The target is a four helix bundle protein from a Patescibacteria bacterium.

Target sequence: MVDSFYNLNIWKKGYELVLVIYELTKDYPDSEKFSLVSQLRRAANSIVANIAESQGRFSYKDKIRVLYQARGEIFEVRSFLKVSEGLKYISSNEFNKIDKDFEGLLIGLNKYIDYLSKQAT

Starting binder: MSEKFKEEIYKLMESFFKQMQSFKNAKEVKKEYKKVKAIKKAVVKIAKDLGLSPDELKEYRRVSRVMLIMLEDLIEEKEEEEKKKQ

Structure prediction before any mutation:
Amino acid sequence: MVDSFYNLNIWKKGYELVLVIYELTKDYPDSEKFSLVSQLRRAANSIVANIAESQGRFSYKDKIRVLYQARGEIFEVRSFLKVSEGLKYISSNEFNKIDKDFEGLLIGLNKYIDYLSKQAT
Amino acid sequence: MSEKFKEEIYKLMESFFKQMQSFKNAKEVKKEYKKVKAIKKAVVKIAKDLGLSPDELKEYRRVSRVMLIMLEDLIEEKEEEEKKKQ
């Protein structure tokens, strides 16, 4: 089905970005282990979890609701990455590269939401 | 990197994310950690016999490394939960 193709595509992008966040945060100071590192890893995992959960929802309306939660987690990760740049844990070049990838995921997620919205009418 | 390899990595990660939600306690997570570590060591040792290209081995190492970090985090989380119950 077309909607499972969209979901599979954004899920694959999401899991790759989880890998990126875990690799990135490995080198953060130990003082951040239970704060910034924990927050970044939790938010990244939640993106993937919400995309997967939307697949199991029956109605298009419920799918969209869960996908908006994933969208919120994308913005949370992007916010914490900006904080990471400000604290000098990552360079501006690293931030820009990774933020662009999260923007790409956001674009794909919004396309899927638009598709589902049309199906809900 | 071959499309078959990419699909196998995707299947591995999808299964792994589902598994991460099912652990009951730190002991179960530690068992899986040891299993993943042993499998990683074995695959690296026989990568040629498995037909893995250098790029495919590099990606497998990367994925396996992150899986181990995720399991380490979960062990710590489960141990803290178990301490609070005691």

Every structure and every effect on binding described here comes from computation, and none has been measured.

Following E7Y + M13L + V63L, the complex with the target is predicted to be far less stable. In the starting binder, Glu7 forms a salt bridge with the target's Lys12, Met13 rests against its Tyr15, and Val63 just grazes its Leu19. The variant cannot be placed reliably on the target. Tyrosine gives up the charge pairing and the leucines reshape two nonpolar side chains, but this step cannot separate those effects, so the starting binder remains the working design.

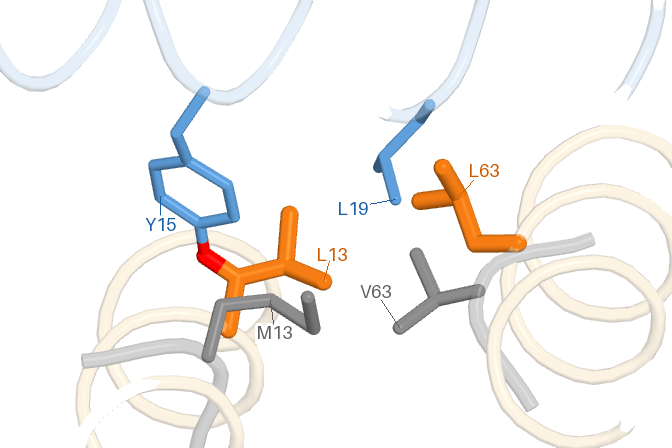
M13L and V63L near the target's Tyr15 and Leu19, with old side chains in gray, new ones in orange and target residues in blue. Throughout, dashed lines are the polar contacts of just the one model drawn; the text counts only contacts that most of the models share.

F17E likely disfavors complex formation, and strongly. Phe17, on the binder's first helix, nestles among the target's Trp11, Tyr15, Val18 and Val48. With glutamate there, no dependable binding position emerges. The probable reason is that a charged group, costly to strip of water, replaces a ring well suited to this greasy patch.

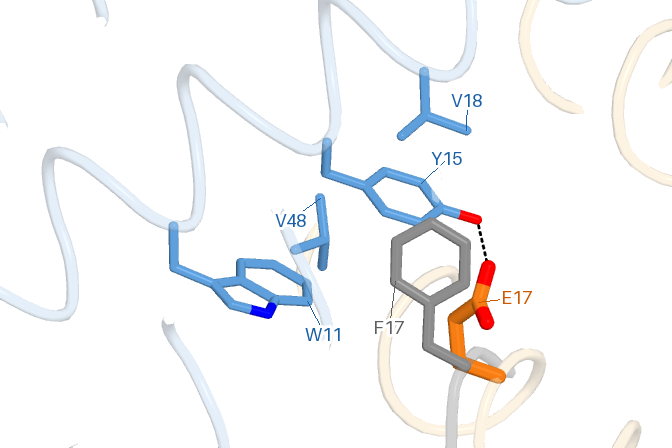
F17E among the target's Trp11, Tyr15, Val18 and Val48.

For the E14V variant, predicted binding is a loss relative to the working design. The binder's Glu14 lies against the target's Trp11, and valine does too, but the binder's Tyr10 and Phe17 both lose touch with the target's Tyr15. A short, branched side chain may shift how the first helix settles, so that keeping the local contact is not enough.

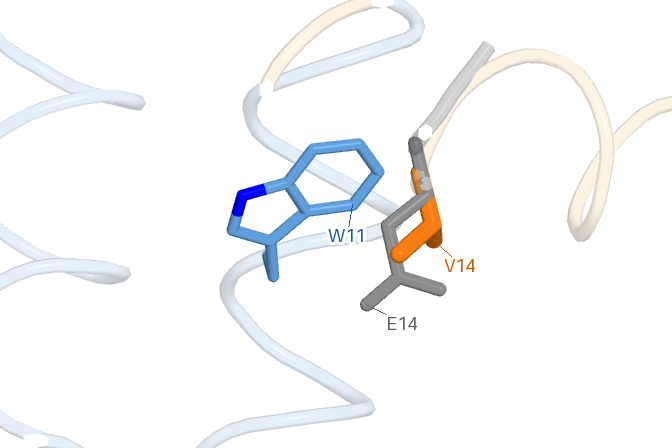
E14V beside the target's Trp11.

With E28V + V66G + I69S, the binder is expected to grip the target far worse. Glu28, on its second helix, has no lasting contact with the target. On its third, Val66 covers the target's Leu19 and Tyr22, and Ile69 also leans on Tyr22. The variant's placement is uncertain. Glycine and serine remove much of that nonpolar surface, and glycine can loosen a helix, though no single edit can be blamed.

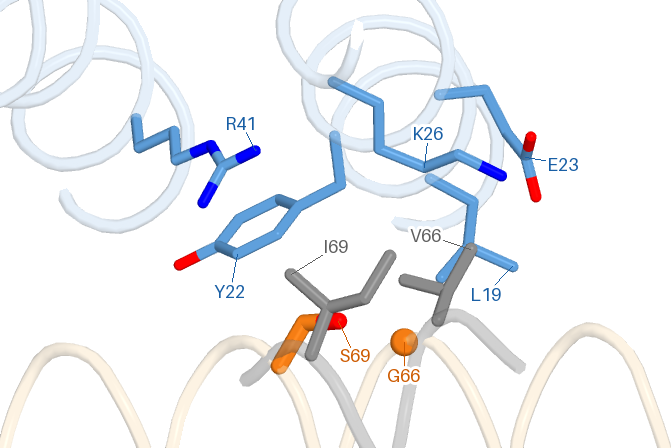
V66G and I69S facing the target's Leu19, Tyr22, Glu23, Lys26 and Arg41.

Following I9D, the modelled complex is much less stable. The binder's Ile9 only brushes the target's Tyr15, yet aspartate leaves the binder without a well-defined place on the target. So light a contact hardly explains the loss. One possibility is that the new negative charge is repelled by the target's nearby Glu16.

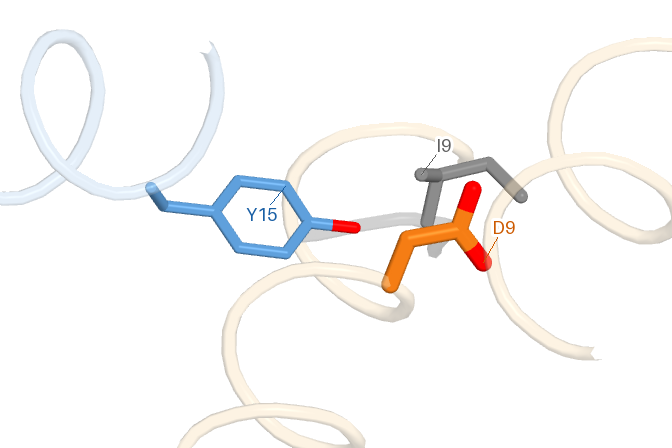
I9D next to the target's Tyr15.

V66F + I69N + M70H is predicted to weigh heavily against complex formation. The binder's Val66, Ile69 and Met70 form a nonpolar cluster around the target's Tyr22, with Val66 also reaching Leu19. These edits enlarge one member and make the others more polar, and no convincing arrangement of the complex results. Crowding, lost hydrophobic contact or both could be responsible.

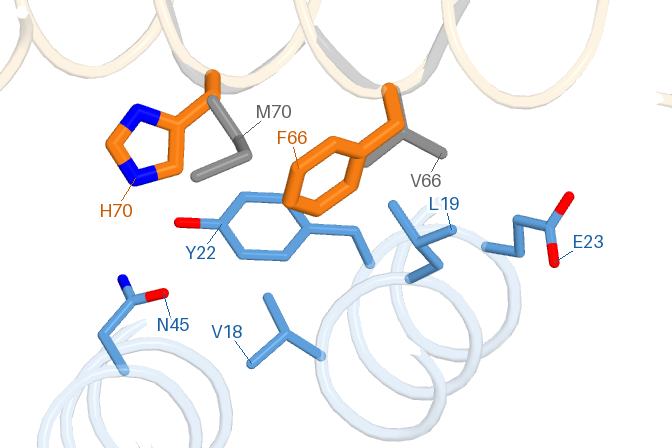
V66F and M70H laid onto the earlier design's pose, with the target's Val18, Leu19, Tyr22, Glu23 and Asn45.

Computed binding for I9E + M70E + E76R falls far below that of the working design. The edits put acids where the binder's Ile9 skims the target's Tyr15 and where Met70 meets its Tyr22. They also reverse the charge of Glu76, which pairs with the target's Lys33. The variant has no trustworthy fit. Any of these could contribute, though the acid at position 9 echoes I9D.

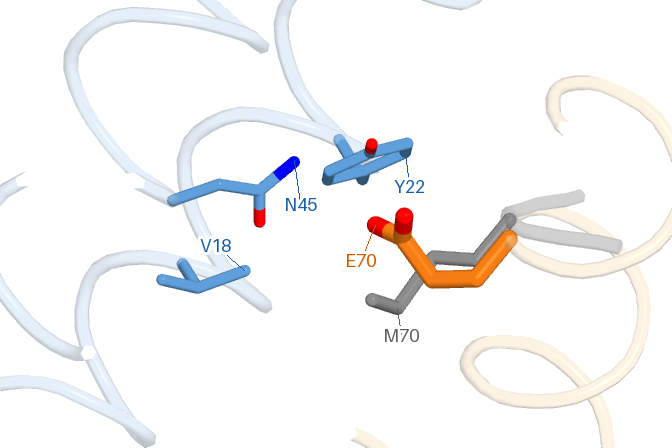
M70E laid onto the earlier design's pose, near the target's Val18, Tyr22 and Asn45.

With E8A + I9K, the binder is predicted to grip the target better. Position 8 makes no sustained target contact as either glutamate or alanine. Lys9, however, trades isoleucine's faint touch on the target's Tyr15 for a salt bridge with its Glu16.

The rest of the binder's first helix adjusts. Tyr10 leaves the target's Tyr15 to lie against Glu16 and hydrogen bond to it, Met13 reaches Leu19, and Phe17 moves off Trp11 and Val18. Charge pairing is an appealing explanation, since it also fits the poor showing of acids at position 9, but E8A may contribute. Both edits enter the working design.

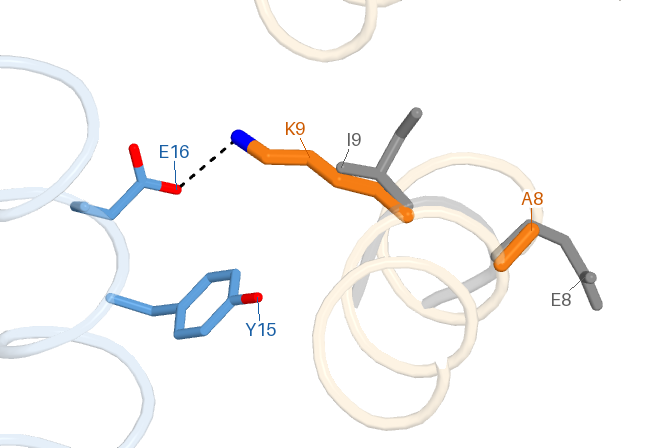
I9K and E8A with the target's Tyr15 and Glu16.

Following V66F + M70R, the computed complex is far less stable. Both new side chains actually touch more of the target: Phe66 adds Tyr15 and Val18 to valine's Leu19 and Tyr22, while Arg70 keeps Tyr22 and adds Asn45. Elsewhere, the binder's Phe17 slides from the target's Asn45 toward Ala52, and salt bridges break between binder Arg62 and target Glu23 and between binder Asp73 and target Arg41. The added bulk may be levering the third helix out of place.

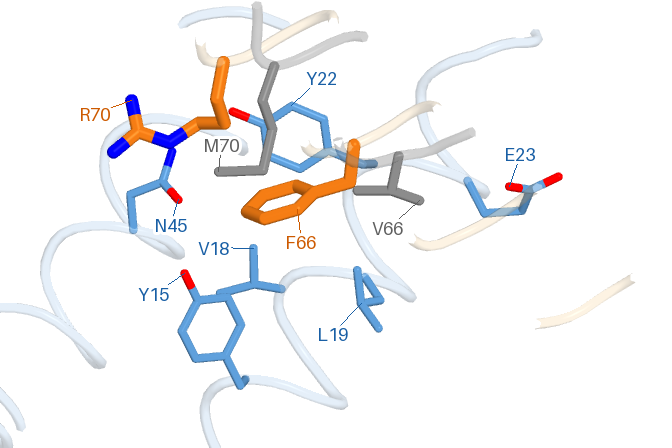
V66F and M70R against the target's Tyr15, Val18, Leu19, Tyr22, Glu23 and Asn45.

V66F alone likely disfavors complex formation by a wide margin. Valine fits against the target's Leu19 and Tyr22, whereas the phenylalanine variant finds no settled position. This edit is therefore enough for a large predicted loss without M70R, suggesting that the space is too tight for a ring.

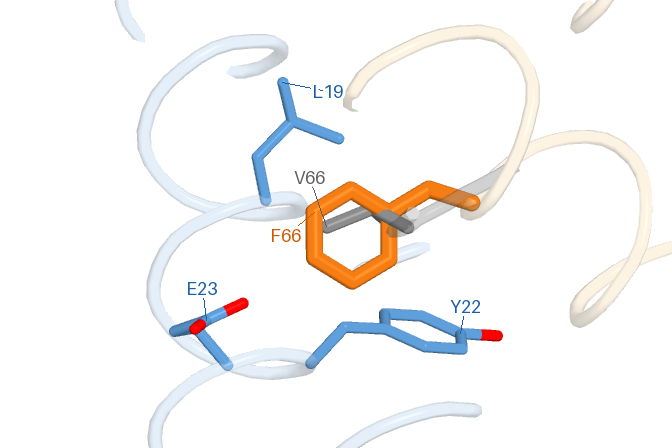
V66F by the target's Leu19, Tyr22 and Glu23.

For I69L + M70I, the binding prediction is a loss against the working design. Both positions stay in contact with the target's Tyr22, and the binder's Asp73 even gains a hydrogen bond to it, while the binder's Phe17 loses the target's Asn45. These contacts do not clearly explain the decline. Side-chain shape may matter here even when the chemistry stays nonpolar.

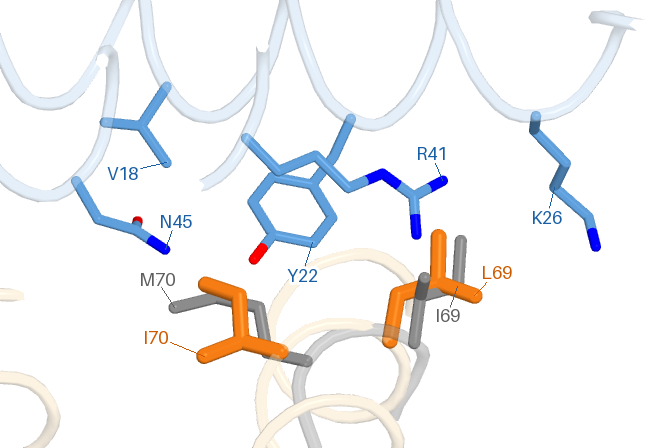
I69L and M70I with the target's Val18, Tyr22, Lys26, Arg41 and Asn45.

With E14L + R62Y + I69N, the binder's modelled grip is much worse. Its Arg62 normally bridges to the target's Glu16 and Glu23 while lying across Leu19, a double role that tyrosine cannot fill without a charge. The other edits alter the binder's contacts with Trp11, at position 14, and Tyr22, at position 69. The variant cannot be positioned with any certainty, and the lost salt bridges are only one candidate cause.

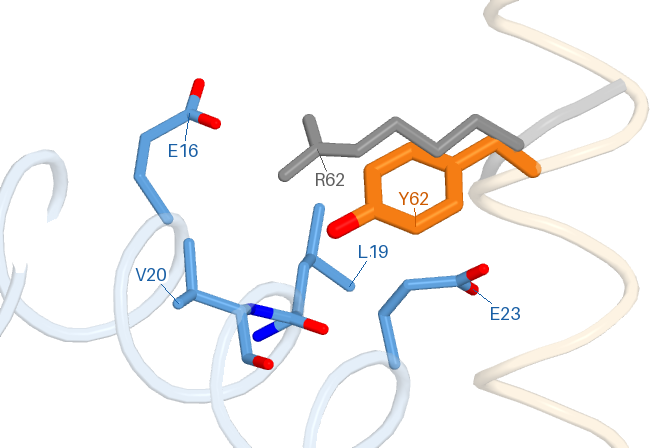
R62Y facing the target's Glu16, Leu19, Val20 and Glu23.

Following Y10W + F17Y + I69W, the complex is predicted to be about equally stable. The binder's Trp10 adds the target's Trp11 and Tyr15 to its neighbors but lacks tyrosine's hydrogen bond to Glu16. Tyr17 keeps the target's Val48 and exchanges Tyr15, Asn45 and Ala49 for Trp11 and Ala52. Trp69 extends beyond Tyr22 to Glu23 and Lys26. The larger rings seem to be accommodated, perhaps with gains and losses cancelling, and the working design stays as it is.

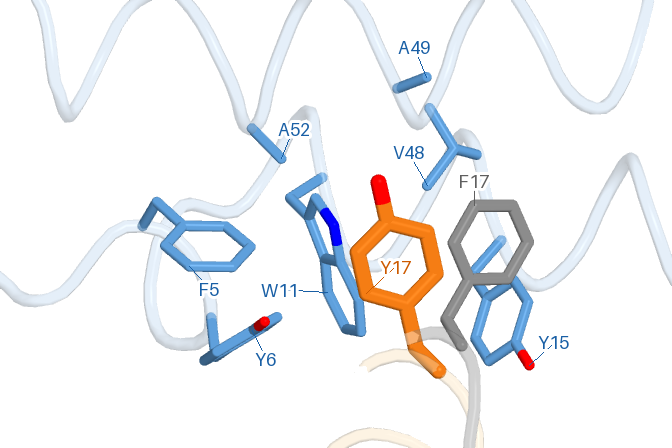
F17Y amid the target's Phe5, Tyr6, Trp11, Tyr15, Val48, Ala49 and Ala52.

F17W + D73E likely disfavors complex formation. The binder's Trp17 touches the target's Ala49 and Ala52, giving up phenylalanine's hold on Tyr15, Asn45 and Val48. Glu73 preserves the salt bridge to the target's Arg41 and adds a hydrogen bond to Tyr22. The displaced ring looks the likelier cause, although neither edit is tested alone.

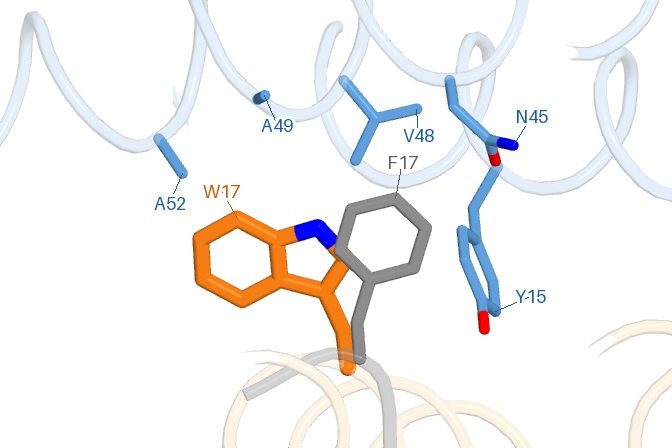
F17W with the target's Tyr15, Asn45, Val48, Ala49 and Ala52.

Predicted binding for E76Q is roughly on a par with the working design. Near the end of the binder's third helix, glutamine drops the salt bridge to the target's Lys33 and settles against the loop residue Phe34. Either that bridge is worth little or the new contact makes up for it. The edit is not kept.

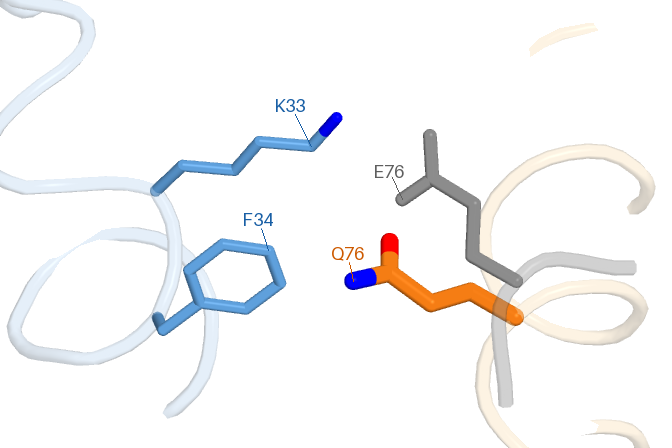
E76Q beside the target's Lys33 and Phe34.

With I69M, the binder is expected to grip the target better. Methionine retains isoleucine's contact with the target's Tyr22 and also reaches Lys26. A long, flexible side chain plausibly fits well along both the ring and the lysine's hydrocarbon stem. Reach alone may not be the whole explanation, since Trp69 also meets Lys26 in a variant with no net gain. Met69 joins the working design.

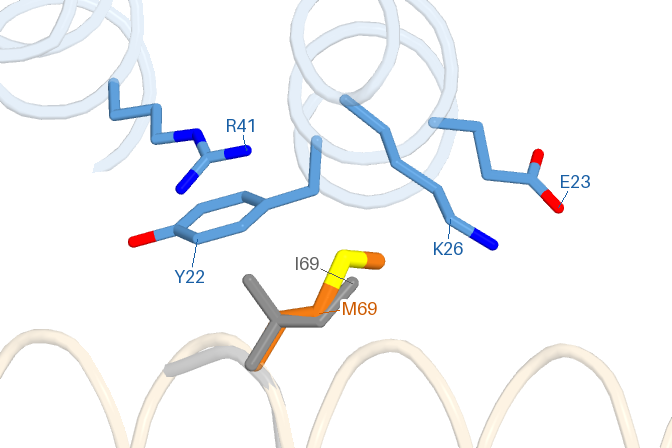
I69M with the target's Tyr22, Glu23, Lys26 and Arg41.

Following M13G + D49K + E76Y, the modelled complex is more stable. Glycine at binder position 13 gives up methionine's packing against the target's Tyr15 and Leu19 and only skims Trp11 and Tyr15. Meanwhile the binder's Lys9 and Tyr10 both come to rest on Tyr15, perhaps using the vacated room. Tyr76 exchanges the salt bridge with the target's Lys33 for contact with Phe34, a natural partner for an aromatic ring. Position 49, on the second helix, has no regular target contact before or after. The credit cannot be divided, and all three edits are carried forward.

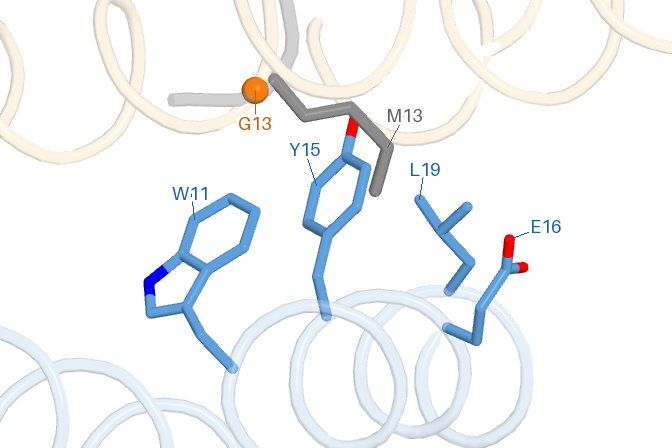
M13G near the target's Trp11, Tyr15, Glu16 and Leu19.

K9S + G13K + R62E is predicted to strongly disfavor complex formation. Serine removes binder Lys9's contact with the target's Tyr15 and its salt bridge to Glu16. Lysine puts a long, charged side chain at position 13, and glutamate replaces Arg62 opposite the target's acidic Glu16 and Glu23. No reliable complex emerges. Turning attraction into repulsion is a plausible cause, though the edits are not separated, and none is kept.

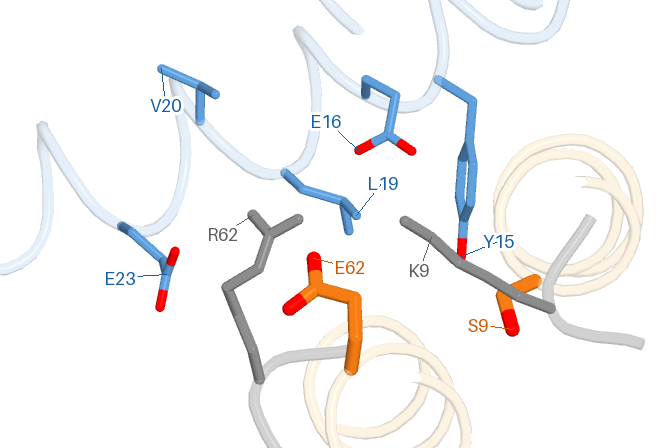
R62E and K9S laid onto the earlier design's pose, with the target's Tyr15, Glu16, Leu19, Val20 and Glu23.

The best design overall carries E8A + I9K + M13G + D49K + I69M + E76Y. It is predicted to bind far better than the starting binder, and its interface is modelled with confidence.

Final binder: MSEKFKEAKYKLGESFFKQMQSFKNAKEVKKEYKKVKAIKKAVVKIAKKLGLSPDELKEYRRVSRVMLMMLEDLIYEKEEEEKKKQ

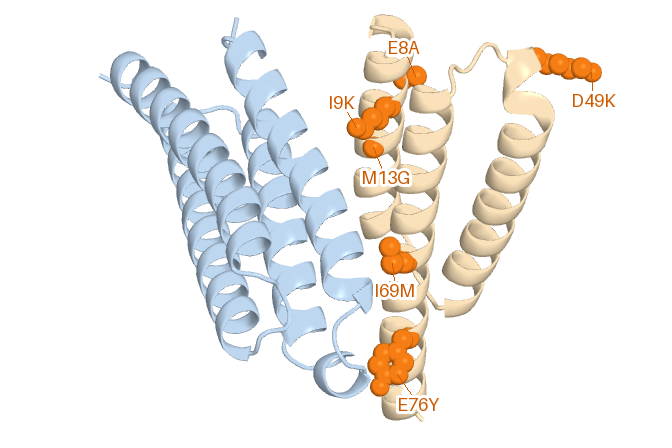
The whole final complex, with the target in pale blue, the binder in pale orange and side chains that differ from the start as orange spheres.

For this target, the predictions favor a binder whose first and third helices cover a nonpolar strip and meet the charges along its edges. On the first helix, they favor phenylalanine at 17 against the target's Tyr15, Val18 and Val48, and tyrosine at 10 lying along Trp11, Lys12 and Tyr15 while hydrogen bonding to Glu16. Lysine at 9 pairs with that same glutamate, glutamate does better than valine at 14 beside Trp11, and position 13 can be as small as glycine.

On the third helix, they favor a compact valine at 66 over the target's Leu19 and Tyr22, with flexible methionines at 69 and 70 around Tyr22. The best design also keeps Arg62 facing the target's Glu16 and Glu23, Arg65 facing Glu23, and Asp73 facing Arg41. Position 76 can do without its charge and lie against the target's Phe34.

The clearest things to avoid are an acid at binder position 9 or 17 and phenylalanine at 66. Combinations that remove Arg62 or put polar residues at 69 or 70 also fare badly in the predictions. Extra contacts are no guarantee of a predicted gain, especially when they come at the expense of the fit elsewhere.